The target was the glucose-specific phosphotransferase enzyme IIA component from Bacillota.

Target sequence: MFKGLFGKKEKNNKLYAPLKGEAVLLENIEDPMFSQKILGDGIAIEPSEGKVYSPADGTVSMIADTLHAIGISTPDGLELLIHIGMDTVALKGEGYTPKVKAGDSVKKGDLLMEFDMDFIKGKGYSCVTPMIVTNMDDIKGVTPHAGAAVPGETVVVEYEK

Starting nanobody: QVQLVESGGGLVQPGGSLRLSCAASGFTLKGNATTWVRQAPGKGPEWIAVIRGKRILPRTDSTKGRFTISRDNAKNTLYLQMTSLKPEDTALYYCAKISILIDPFYYRGPGTQVTVSS

Structure prediction before any mutation:
């Protein structure tokens, strides 16, 4: 007698908080390129600590030469961008310490980057960090969830394929 | 290779109209965020409007209602229709493909000069 077949894996259209802090709607941050969703839709985190974690299982698709941005490709075809701070390309990598490389496989909650919040704020930059889906044309939409953010635990974005 | 080439600039009297064109090659305008930017002498760049898909986001209040961004996907060409031109609209106008890594991968054309004077 068969014991039964395993059921299909549960669909997981959820993105978890990439930073500890406060998740805020994109429309409420100051940079119009993000707040007007030109590059994509998602959420931002006002971080309480200088660590960035993977919001999902996937592959690191890129790390900016200036280290302030990380791309993640999910197995179901999402292209994510985590942009660490506002205007922080100008820091030219100072204050950022990557913990992964482009091409690495990652799990939800894996550490991707450390950044020195005091250093960045001391230079006059905001640490507010957007996380956006850059390939919005490939999905129907996203639902952001503002509030307290705990990496690997808090769902901050749900998406519909 | 990504290439953007602007045309349609020139000398125009106040109150006049111009239509700028931006021919794109090496990528498709459909599916990419693209923009018109202007830069007057001694000033920083000014983002006029952004288009991606069906979304149009005006960025500069002083041109709102006077300048219209559009594109023709079949011709892979971006347009800026300018009306009610003023001397303060005098600038180099260029189109750009918006990059999520602003430097050094910012792609733009050489620009077309618009001069508004009587």
């Amino acid at each position: 007698m068969f014991k039964g077949l395993f059921g299909k894996k549960e669909k997981n259209n959820k993105l978890y908080a990439p930073l500890k802090g406060e998740a805020v709607l994109l429309e409420n941050i100051e940079d119009p390129m993000f707040s007007q969703k030109i590059l994509g839709d998602g959420i931002a985190i006002e971080p309480s600590e200088g660590k960035v974690y993977s919001p999902a299982d996937g592959t690191v698709s890129m790390i900016a030469d200036t280290l302030h941005a990380i791309g993640i490709s999910t197995p179901d075809g999402l292209e994510l961008l985590i942009h660490i701070g506002m205007d922080t390309v100008a820091l030219k990598g100072e204050g950022y310490t990557p913990k992964v490389k482009a091409g690495d496989s990652v799990k939800k909650g894996d550490l991707l980057m450390e950044f020195d919040m005091d250093f960045i704020k001391g230079k006059g930059y905001s640490c507010v960090t957007p996380m956006i889906v850059t390939n919005m044309d490939d999905i129907k939409g996203v639902t952001p969830h503002a509030g307290a953010a705990v990496p690997g635990e808090t769902v901050v974005v749900e998406y519909e394929k | 290779q990504v290439q953007l080439v602007e045309s349609g600039g020139g000398l125009v009297q106040p109150g006049g109209s111009l239509r700028l064109s931006c021919a794109a090659s090496g990528f498709t305008l459909k599916g990419n965020a693209t923009t018109w930017v202007r830069q007057a002498p001694g000033k920083g760049p000014e983002w006029i409007a952004v288009i991606r898909g069906k979304r149009i986001l005006p960025r500069t209040d002083s041109t709102k209602g006077r300048f219209t961004i559009s594109r023709d996907n079949a011709k892979n060409t971006l347009y800026l229709q300018m009306t009610s031109l003023k001397p303060e609209d005098t600038a180099l106008y260029y189109c750009a493909k918006i990059s999520i890594l602003i430097d050094p991968f910012y792609y733009r054309g050489p620009g077309t000069q618009v001069t508004v004077s009587s």

All structures and effects on binding were computed rather than measured, with each outcome reflecting how a prediction model rated the interface.

The first mutant combined R52F, R55K and L57Y in the nanobody's CDR2 with L101F in CDR3 (numbered sequentially along the chain). The starting design served as the template, meaning the best design so far, but it had no reliable pose from which to read the old residues' contacts. Predicted affinity fell. The mutant could not be placed reliably either, which left the loss unexplained.

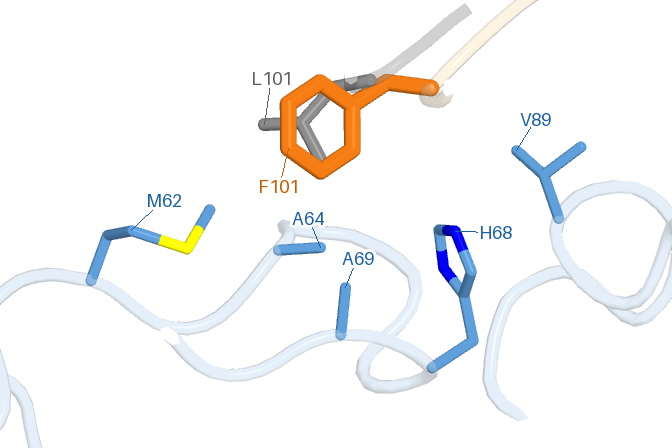
L101F is shown near target M62, A64, H68, A69 and V89, with the old side chain in gray, the new one in orange and the target's residues in blue. The close-ups each come from a single predicted structure, whose polar contacts are dashed; the text goes by what most predictions agree on, which may be fewer bonds.

R52M and R55Y removed positive charges from the same template's CDR2, while I100G and F105N took hydrophobic side chains out of CDR3. This was a poorer predicted binder. Its position on the target remained uncertain, so no particular contact could be blamed.

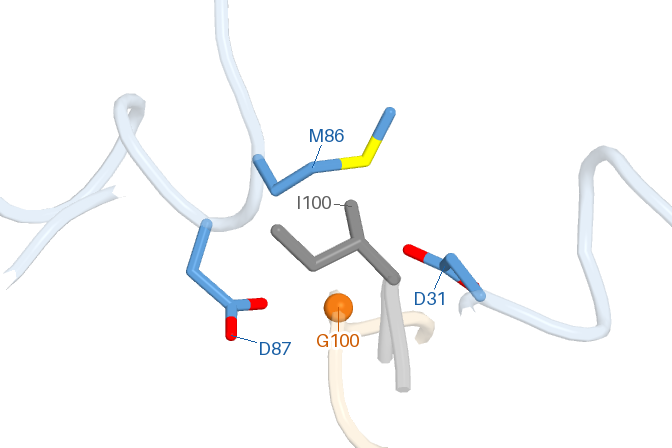
I100G is shown with target D31, M86 and D87, the old binder laid onto the new pose.

Next, R55G stripped a long, charged side chain from CDR2, and L101F put an aromatic ring in CDR3. The pair underperformed in silico, again without a dependable pose to suggest why.

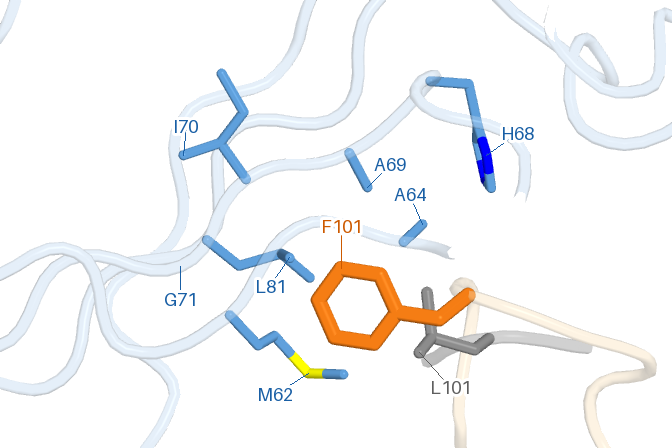
L101F is shown among target M62, A64, H68, I70 and L81.

R52Y, L57N and R59K in CDR2 came together with I100T in CDR3, turning two aliphatic residues polar. The result was inferior by the score. No convincing placement emerged to account for it, and the starting design remained the template.

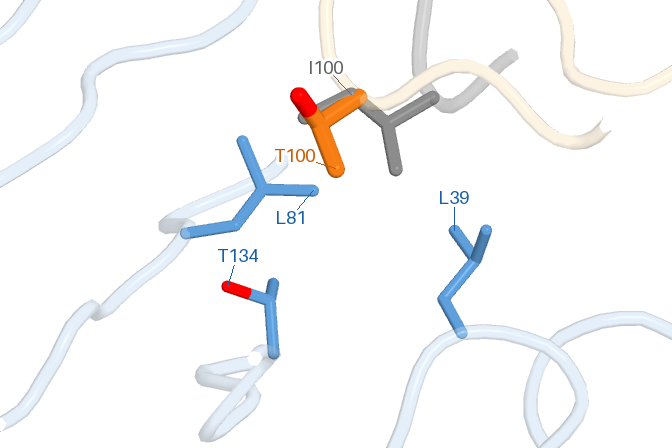
I100T is shown beside target L39, L81 and T134.

Another mutant joined R52Y and L101F to the conservative exchanges R55K and I100L. Predicted affinity was essentially unchanged, and the template was kept. With the pose still unresolved, there was no telling whether the mutations were each neutral or had offset one another.

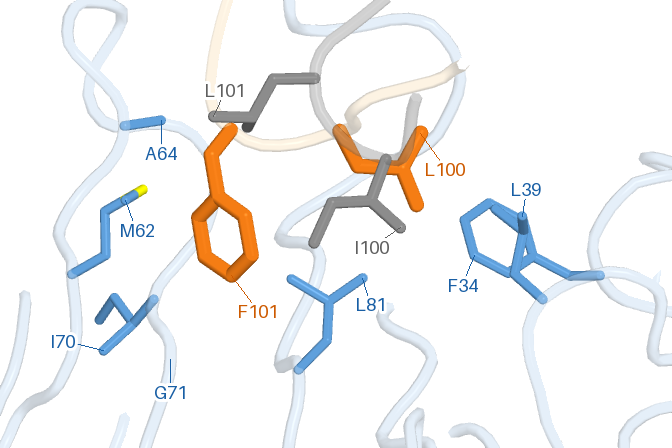
L101F and I100L are shown with target F34, L39, M62, I70 and L81.

R55K was then combined with I102N and D103E, which made one CDR3 residue polar and lengthened the acid beside it. Predicted affinity rose, and this mutant became the template. The nanobody now had a well-defined pose, in which its K55 lay against target I38 and hydrogen-bonded to the backbone of target K37. Its N102 and E103 only grazed target V89. Lysine plausibly suited that spot, offering a hydrocarbon stem to the isoleucine and an amine to the backbone. However, R55K had already appeared in two mutants that brought no gain, so the credit belonged to the combination.

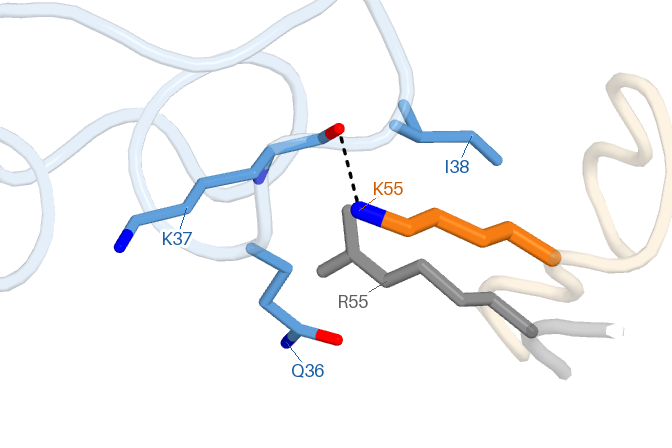
R55K is shown next to target Q36, K37 and I38.

V50E, I51L, R59V and L101M were made on the new template. There, binder V50 rested on target M33 and I38, and binder L101 on target M62 and A64. Binder I51 just brushed target I38, as binder R59 did target P32 and M33. Predicted affinity fell sharply, and the defined pose was lost. Putting a glutamate against methionine and isoleucine was a likely cause, since burying an unpaired charge is costly, but V50E was not tested alone.

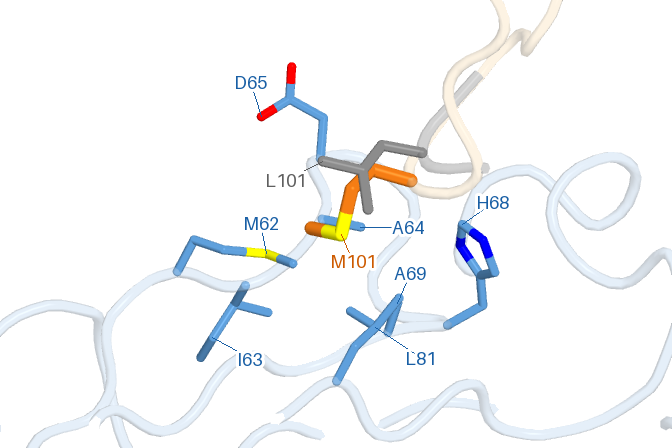
L101M is shown near target M62, A64, H68 and L81, with the mutant laid onto the template's pose.

I51V, K55G and L57N were all in CDR2. Binder I51 was marginal to the interface, but K55 engaged target K37 and I38, and binder L57 covered target P32, M33 and Q36. The mutant was a poorer predicted binder and could not be positioned with confidence. Glycine had no side chain to replace the lysine's, and asparagine was probably a poor match for the proline and methionine of that helical patch.

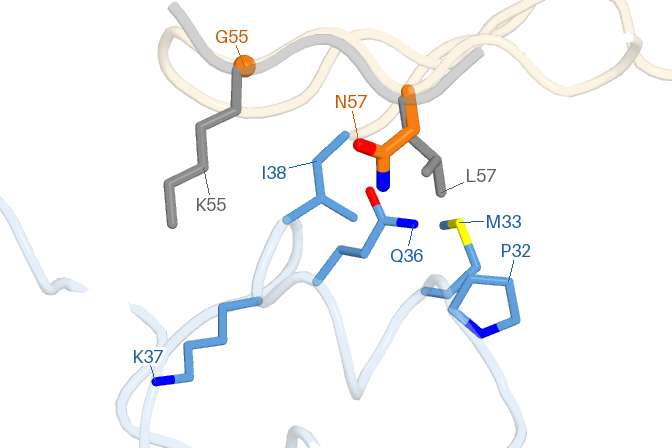
K55G and L57N are shown with target P32, M33, Q36, K37 and I38, the mutant superposed on the template's pose.

The next set was R52I, R59E, I100P and E103Y. Binder R52 had lain along target I38 and L39 and hydrogen-bonded to the backbone of target L39 and T134. Binder I100 had contacted target L39, L81 and H83, with its own backbone bonded to target H68, while binder R59 and E103 made only glancing contacts. This mutant underperformed in silico and had no clear pose. Isoleucine cannot make arginine's side-chain hydrogen bonds, and proline restricts the backbone and lacks an amide hydrogen, so either could have contributed.

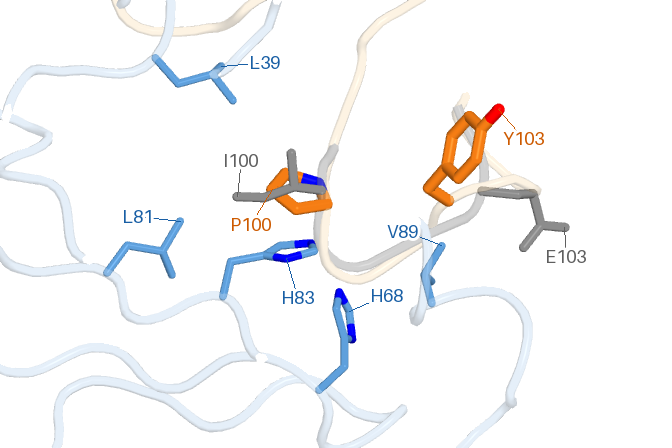
E103Y and I100P are shown with target L39, H68, L81, H83 and V89, the mutant laid onto the template's pose.

I51L, I56L, L57V and I98L exchanged one aliphatic side chain for another. Of the old residues, only binder L57 had substantial contacts, on target P32, M33 and Q36. Predicted affinity dropped, and the placement became uncertain. Valine may have been too short to cover that patch, although altered branching at the other positions could also have disturbed the nanobody's loops.

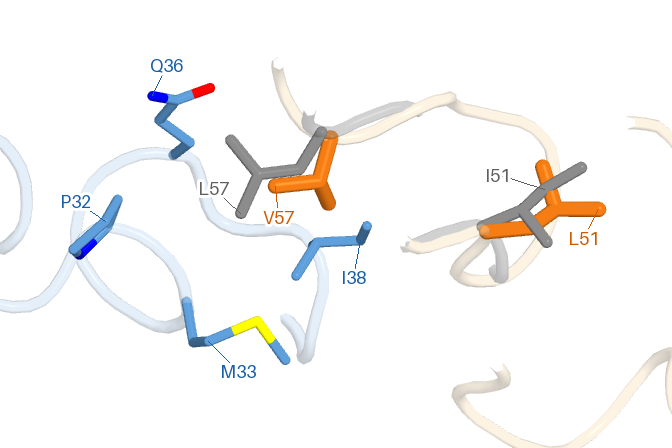
L57V and I51L are shown near target P32, M33, Q36 and I38, with the mutant overlaid on the template's pose.

R52Y, I98V and L101V followed. They replaced the arginine bonded to the backbone of target L39 and T134, an isoleucine that skimmed target M33, and the leucine on target M62 and A64. The mutant was inferior by the score, so the template again stood. There was no trustworthy pose to inspect, but the smaller valine at binder position 101 may have left hydrophobic surface uncovered.

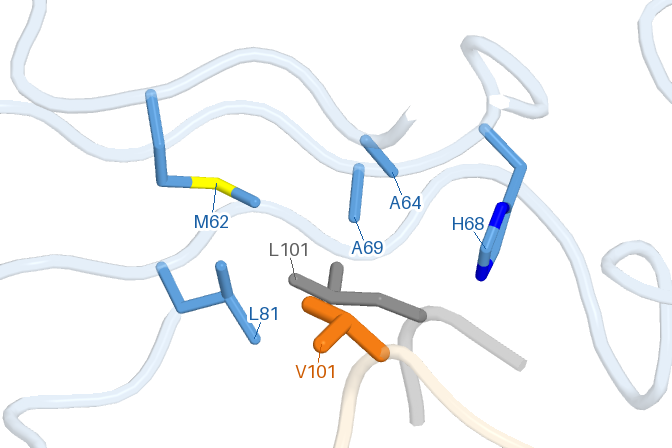
L101V is shown with target M62, A64, H68, A69 and L81.

L101F was tried again, now with T28S, P104E and Y106E. Binder L101 sat on target M62 and A64, whereas the other three residues had no consistent contact with the target. This mutant outperformed the template in silico and replaced it. The pose shifted, with binder F101 settling against target M62, I70, G71 and L81 and its backbone hydrogen-bonding to target H68. Binder I100 traded target L81 for T134, and binder S28, E104 and E106 found no steady partners. The larger ring probably covered the target's hydrophobic strand residues more fully. Still, it was not changed alone, and it had not rescued the earlier mutants carrying it, so any benefit seemed to depend on context.

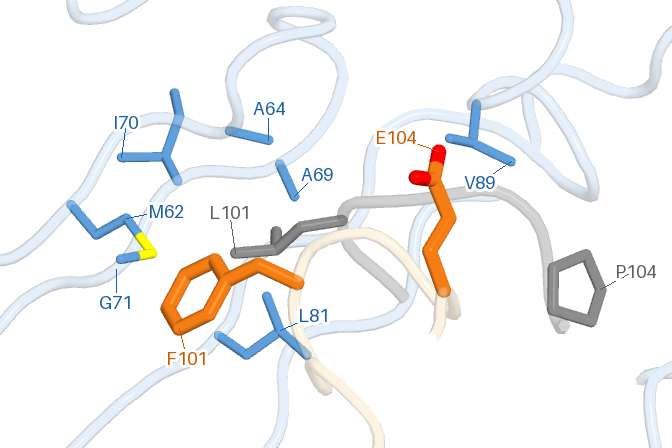
L101F and P104E are shown with target M62, I70, G71, L81 and V89.

A33L in CDR1 was then paired with R52Y. Binder A33 had made no lasting contact, while binder R52 touched target I38 and hydrogen-bonded to the backbone of target I38, L39 and T134. The mutant was a better predicted binder, and both mutations were carried forward. Binder L33 reached target M33 and L39, and binder Y52 lay on target I38 and L39 while retaining a bond to the T134 backbone. In CDR3, N102 met target D65 and E103 gained a hydrogen bond to target H68, although binder V50, K55 and I100 each gave up some packing. Fuller burial of the hydrophobic surface around target L39 was a reasonable explanation. R52Y had featured in three mutants without a gain, so the tyrosine may have needed these surroundings.

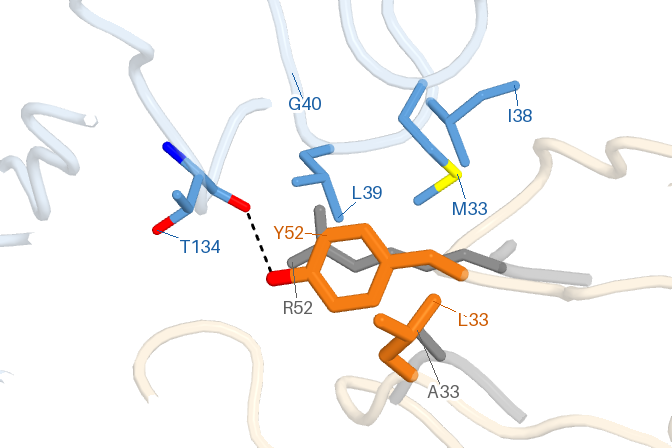
R52Y and A33L are shown against target M33, I38, L39, G40 and T134.

N32S, G53R, P58I and F105I changed four binder residues that had no steady hold on the target. Predicted affinity rose, making this the new template. Of the four, only R53 engaged the target, where it hydrogen-bonded to the T134 backbone, lay against N135 and D137, and formed a salt bridge with D137. Binder K54 also gained a salt bridge to target D137, and binder N102 gained hydrogen bonding to target D65. The arginine was the likeliest contributor, since it extended the interface to a complementary charge, though the other mutations could have helped shape the loops.

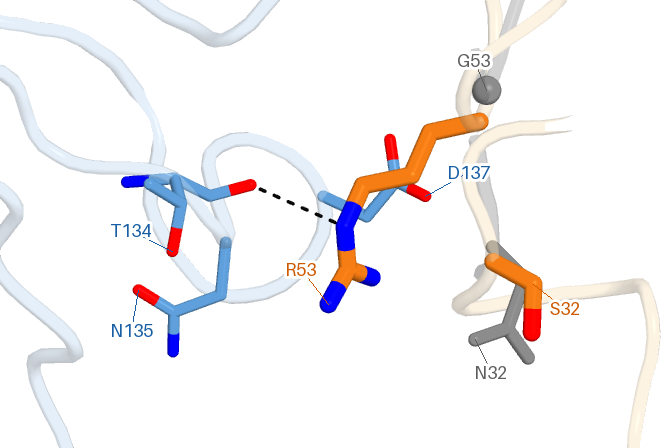
G53R and N32S are shown with target T134, N135 and D137.

K54N, I56Y and F101V came next. Binder K54 had paired with target D137, binder I56 had grazed target I38, and binder F101 had spread across target M62, A64, A69, I70, G71 and L81. The mutant underperformed in silico. Its N54 made a hydrogen bond to target D137 in place of the salt bridge, its Y56 still hardly reached target I38, and its V101 retained only target M62 and A64. Binder L33 also lost target M33, and binder Y52 lost target I38. The shrunken hydrophobic footprint and the missing charge pair probably both mattered.

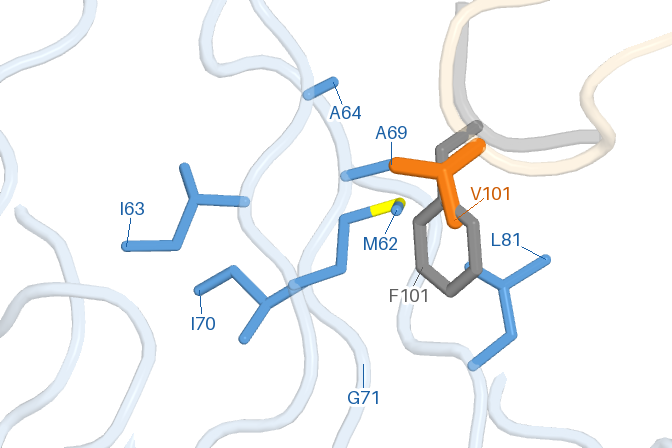
F101V is shown among target M62, A64, A69, I70, G71 and L81.

On the same template, G31K, Y52F, L57K and N102D touched all three CDRs. Binder G31 had no regular partner, and binder Y52 lay on target I38 and L39 while bonding to the T134 backbone. Binder L57 covered target P32, M33 and I38, and binder N102 hydrogen-bonded to the side chain and backbone of target D65. Predicted affinity fell. Lacking the hydroxyl, binder F52 touched target L39 and T134 without the hydrogen bond. Binder K57 lost target M33, binder D102 left target D65 for V89, and binder K31 added no steady contact. The binder's K54 salt bridge and some F101 packing also disappeared. Repulsion between the two aspartates was a plausible cause, as were the lost hydroxyl and the charge on a hydrophobic patch.

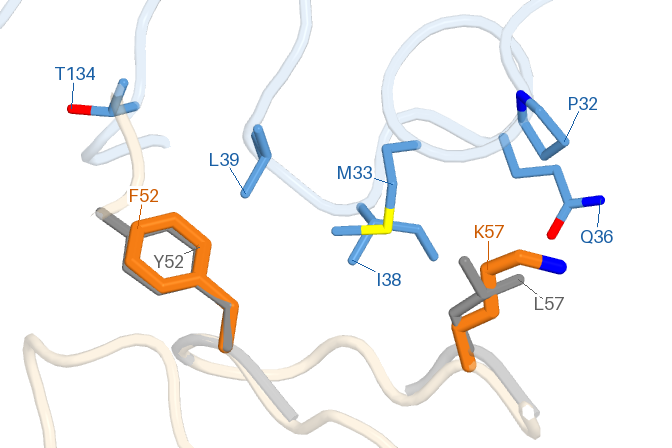
L57K and Y52F are shown with target P32, M33, I38, L39 and T134.

R53F, K54R and K55R altered the basic stretch of CDR2. Binder R53 and K54 had both formed salt bridges with target D137, R53 also holding target T134 and N135, while binder K55 leaned on target I38. The mutant was inferior by the score and was set aside. Its F53 merely rested on target D137, its R54 had no stable contact, and its F101 lost target A64, I70 and G71. Binder R55 did gain hydrogen bonds to the backbone of target K37 and I38, but these apparently could not make up for the lost salt bridges and packing.

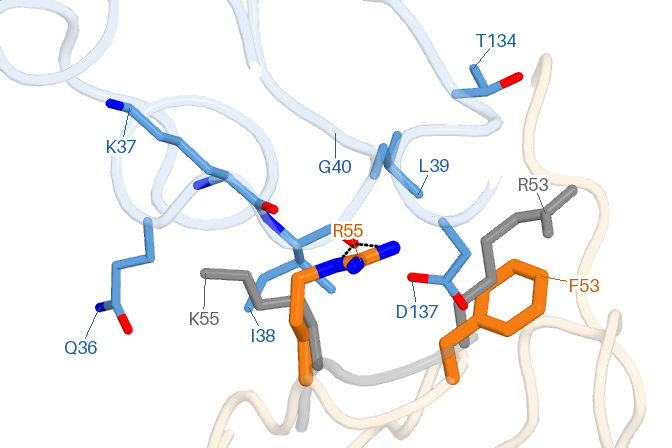
K55R and R53F are shown near target K37, I38, L39, T134 and D137.

The best design overall was therefore the template established by N32S, G53R, P58I and F105I. It had inherited R55K, I102N and D103E, then T28S, L101F, P104E and Y106E, and then A33L and R52Y. It was a far better predicted binder than the starting nanobody, with a confidently modelled interface.

Final nanobody: QVQLVESGGGLVQPGGSLRLSCAASGFSLKGSLTTWVRQAPGKGPEWIAVIYRKKILIRTDSTKGRFTISRDNAKNTLYLQMTSLKPEDTALYYCAKISIFNEEIEYRGPGTQVTVSS

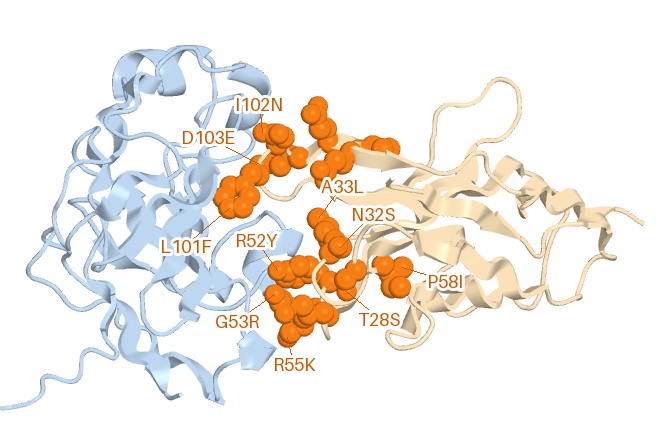
The whole final complex is shown with the target in pale blue, the binder in pale orange and the side chains that differ from the start as orange spheres.

For this target, the predictions favored a binder that covered two hydrophobic patches. Target P32, M33, I38 and L39 were met by aliphatic side chains at binder positions 33, 50, 57 and 100, together with Y52 and K55. Tyrosine offered both a ring for that patch and a hydroxyl for the backbone of target T134. The second patch, around target M62, I70 and L81, was best covered by a large aromatic residue, binder F101.

Around those patches, the predictions favored matched polar groups: positive charges at binder R53 and K54 for target D137, a neutral amide at binder N102 for target D65, and a glutamate at binder 103 to hydrogen-bond with target H68 and H83. They disfavored mutants with charged or polar residues at binder positions 50 and 57, valine at 57 or 101, proline at 100, an acid at 102, or broken salt bridges to target D137. Even the best design left binder E104 near the like charge of target D65, a possible liability. Because the mutations always came in groups, each of these preferences remained an inference from the modelled contacts.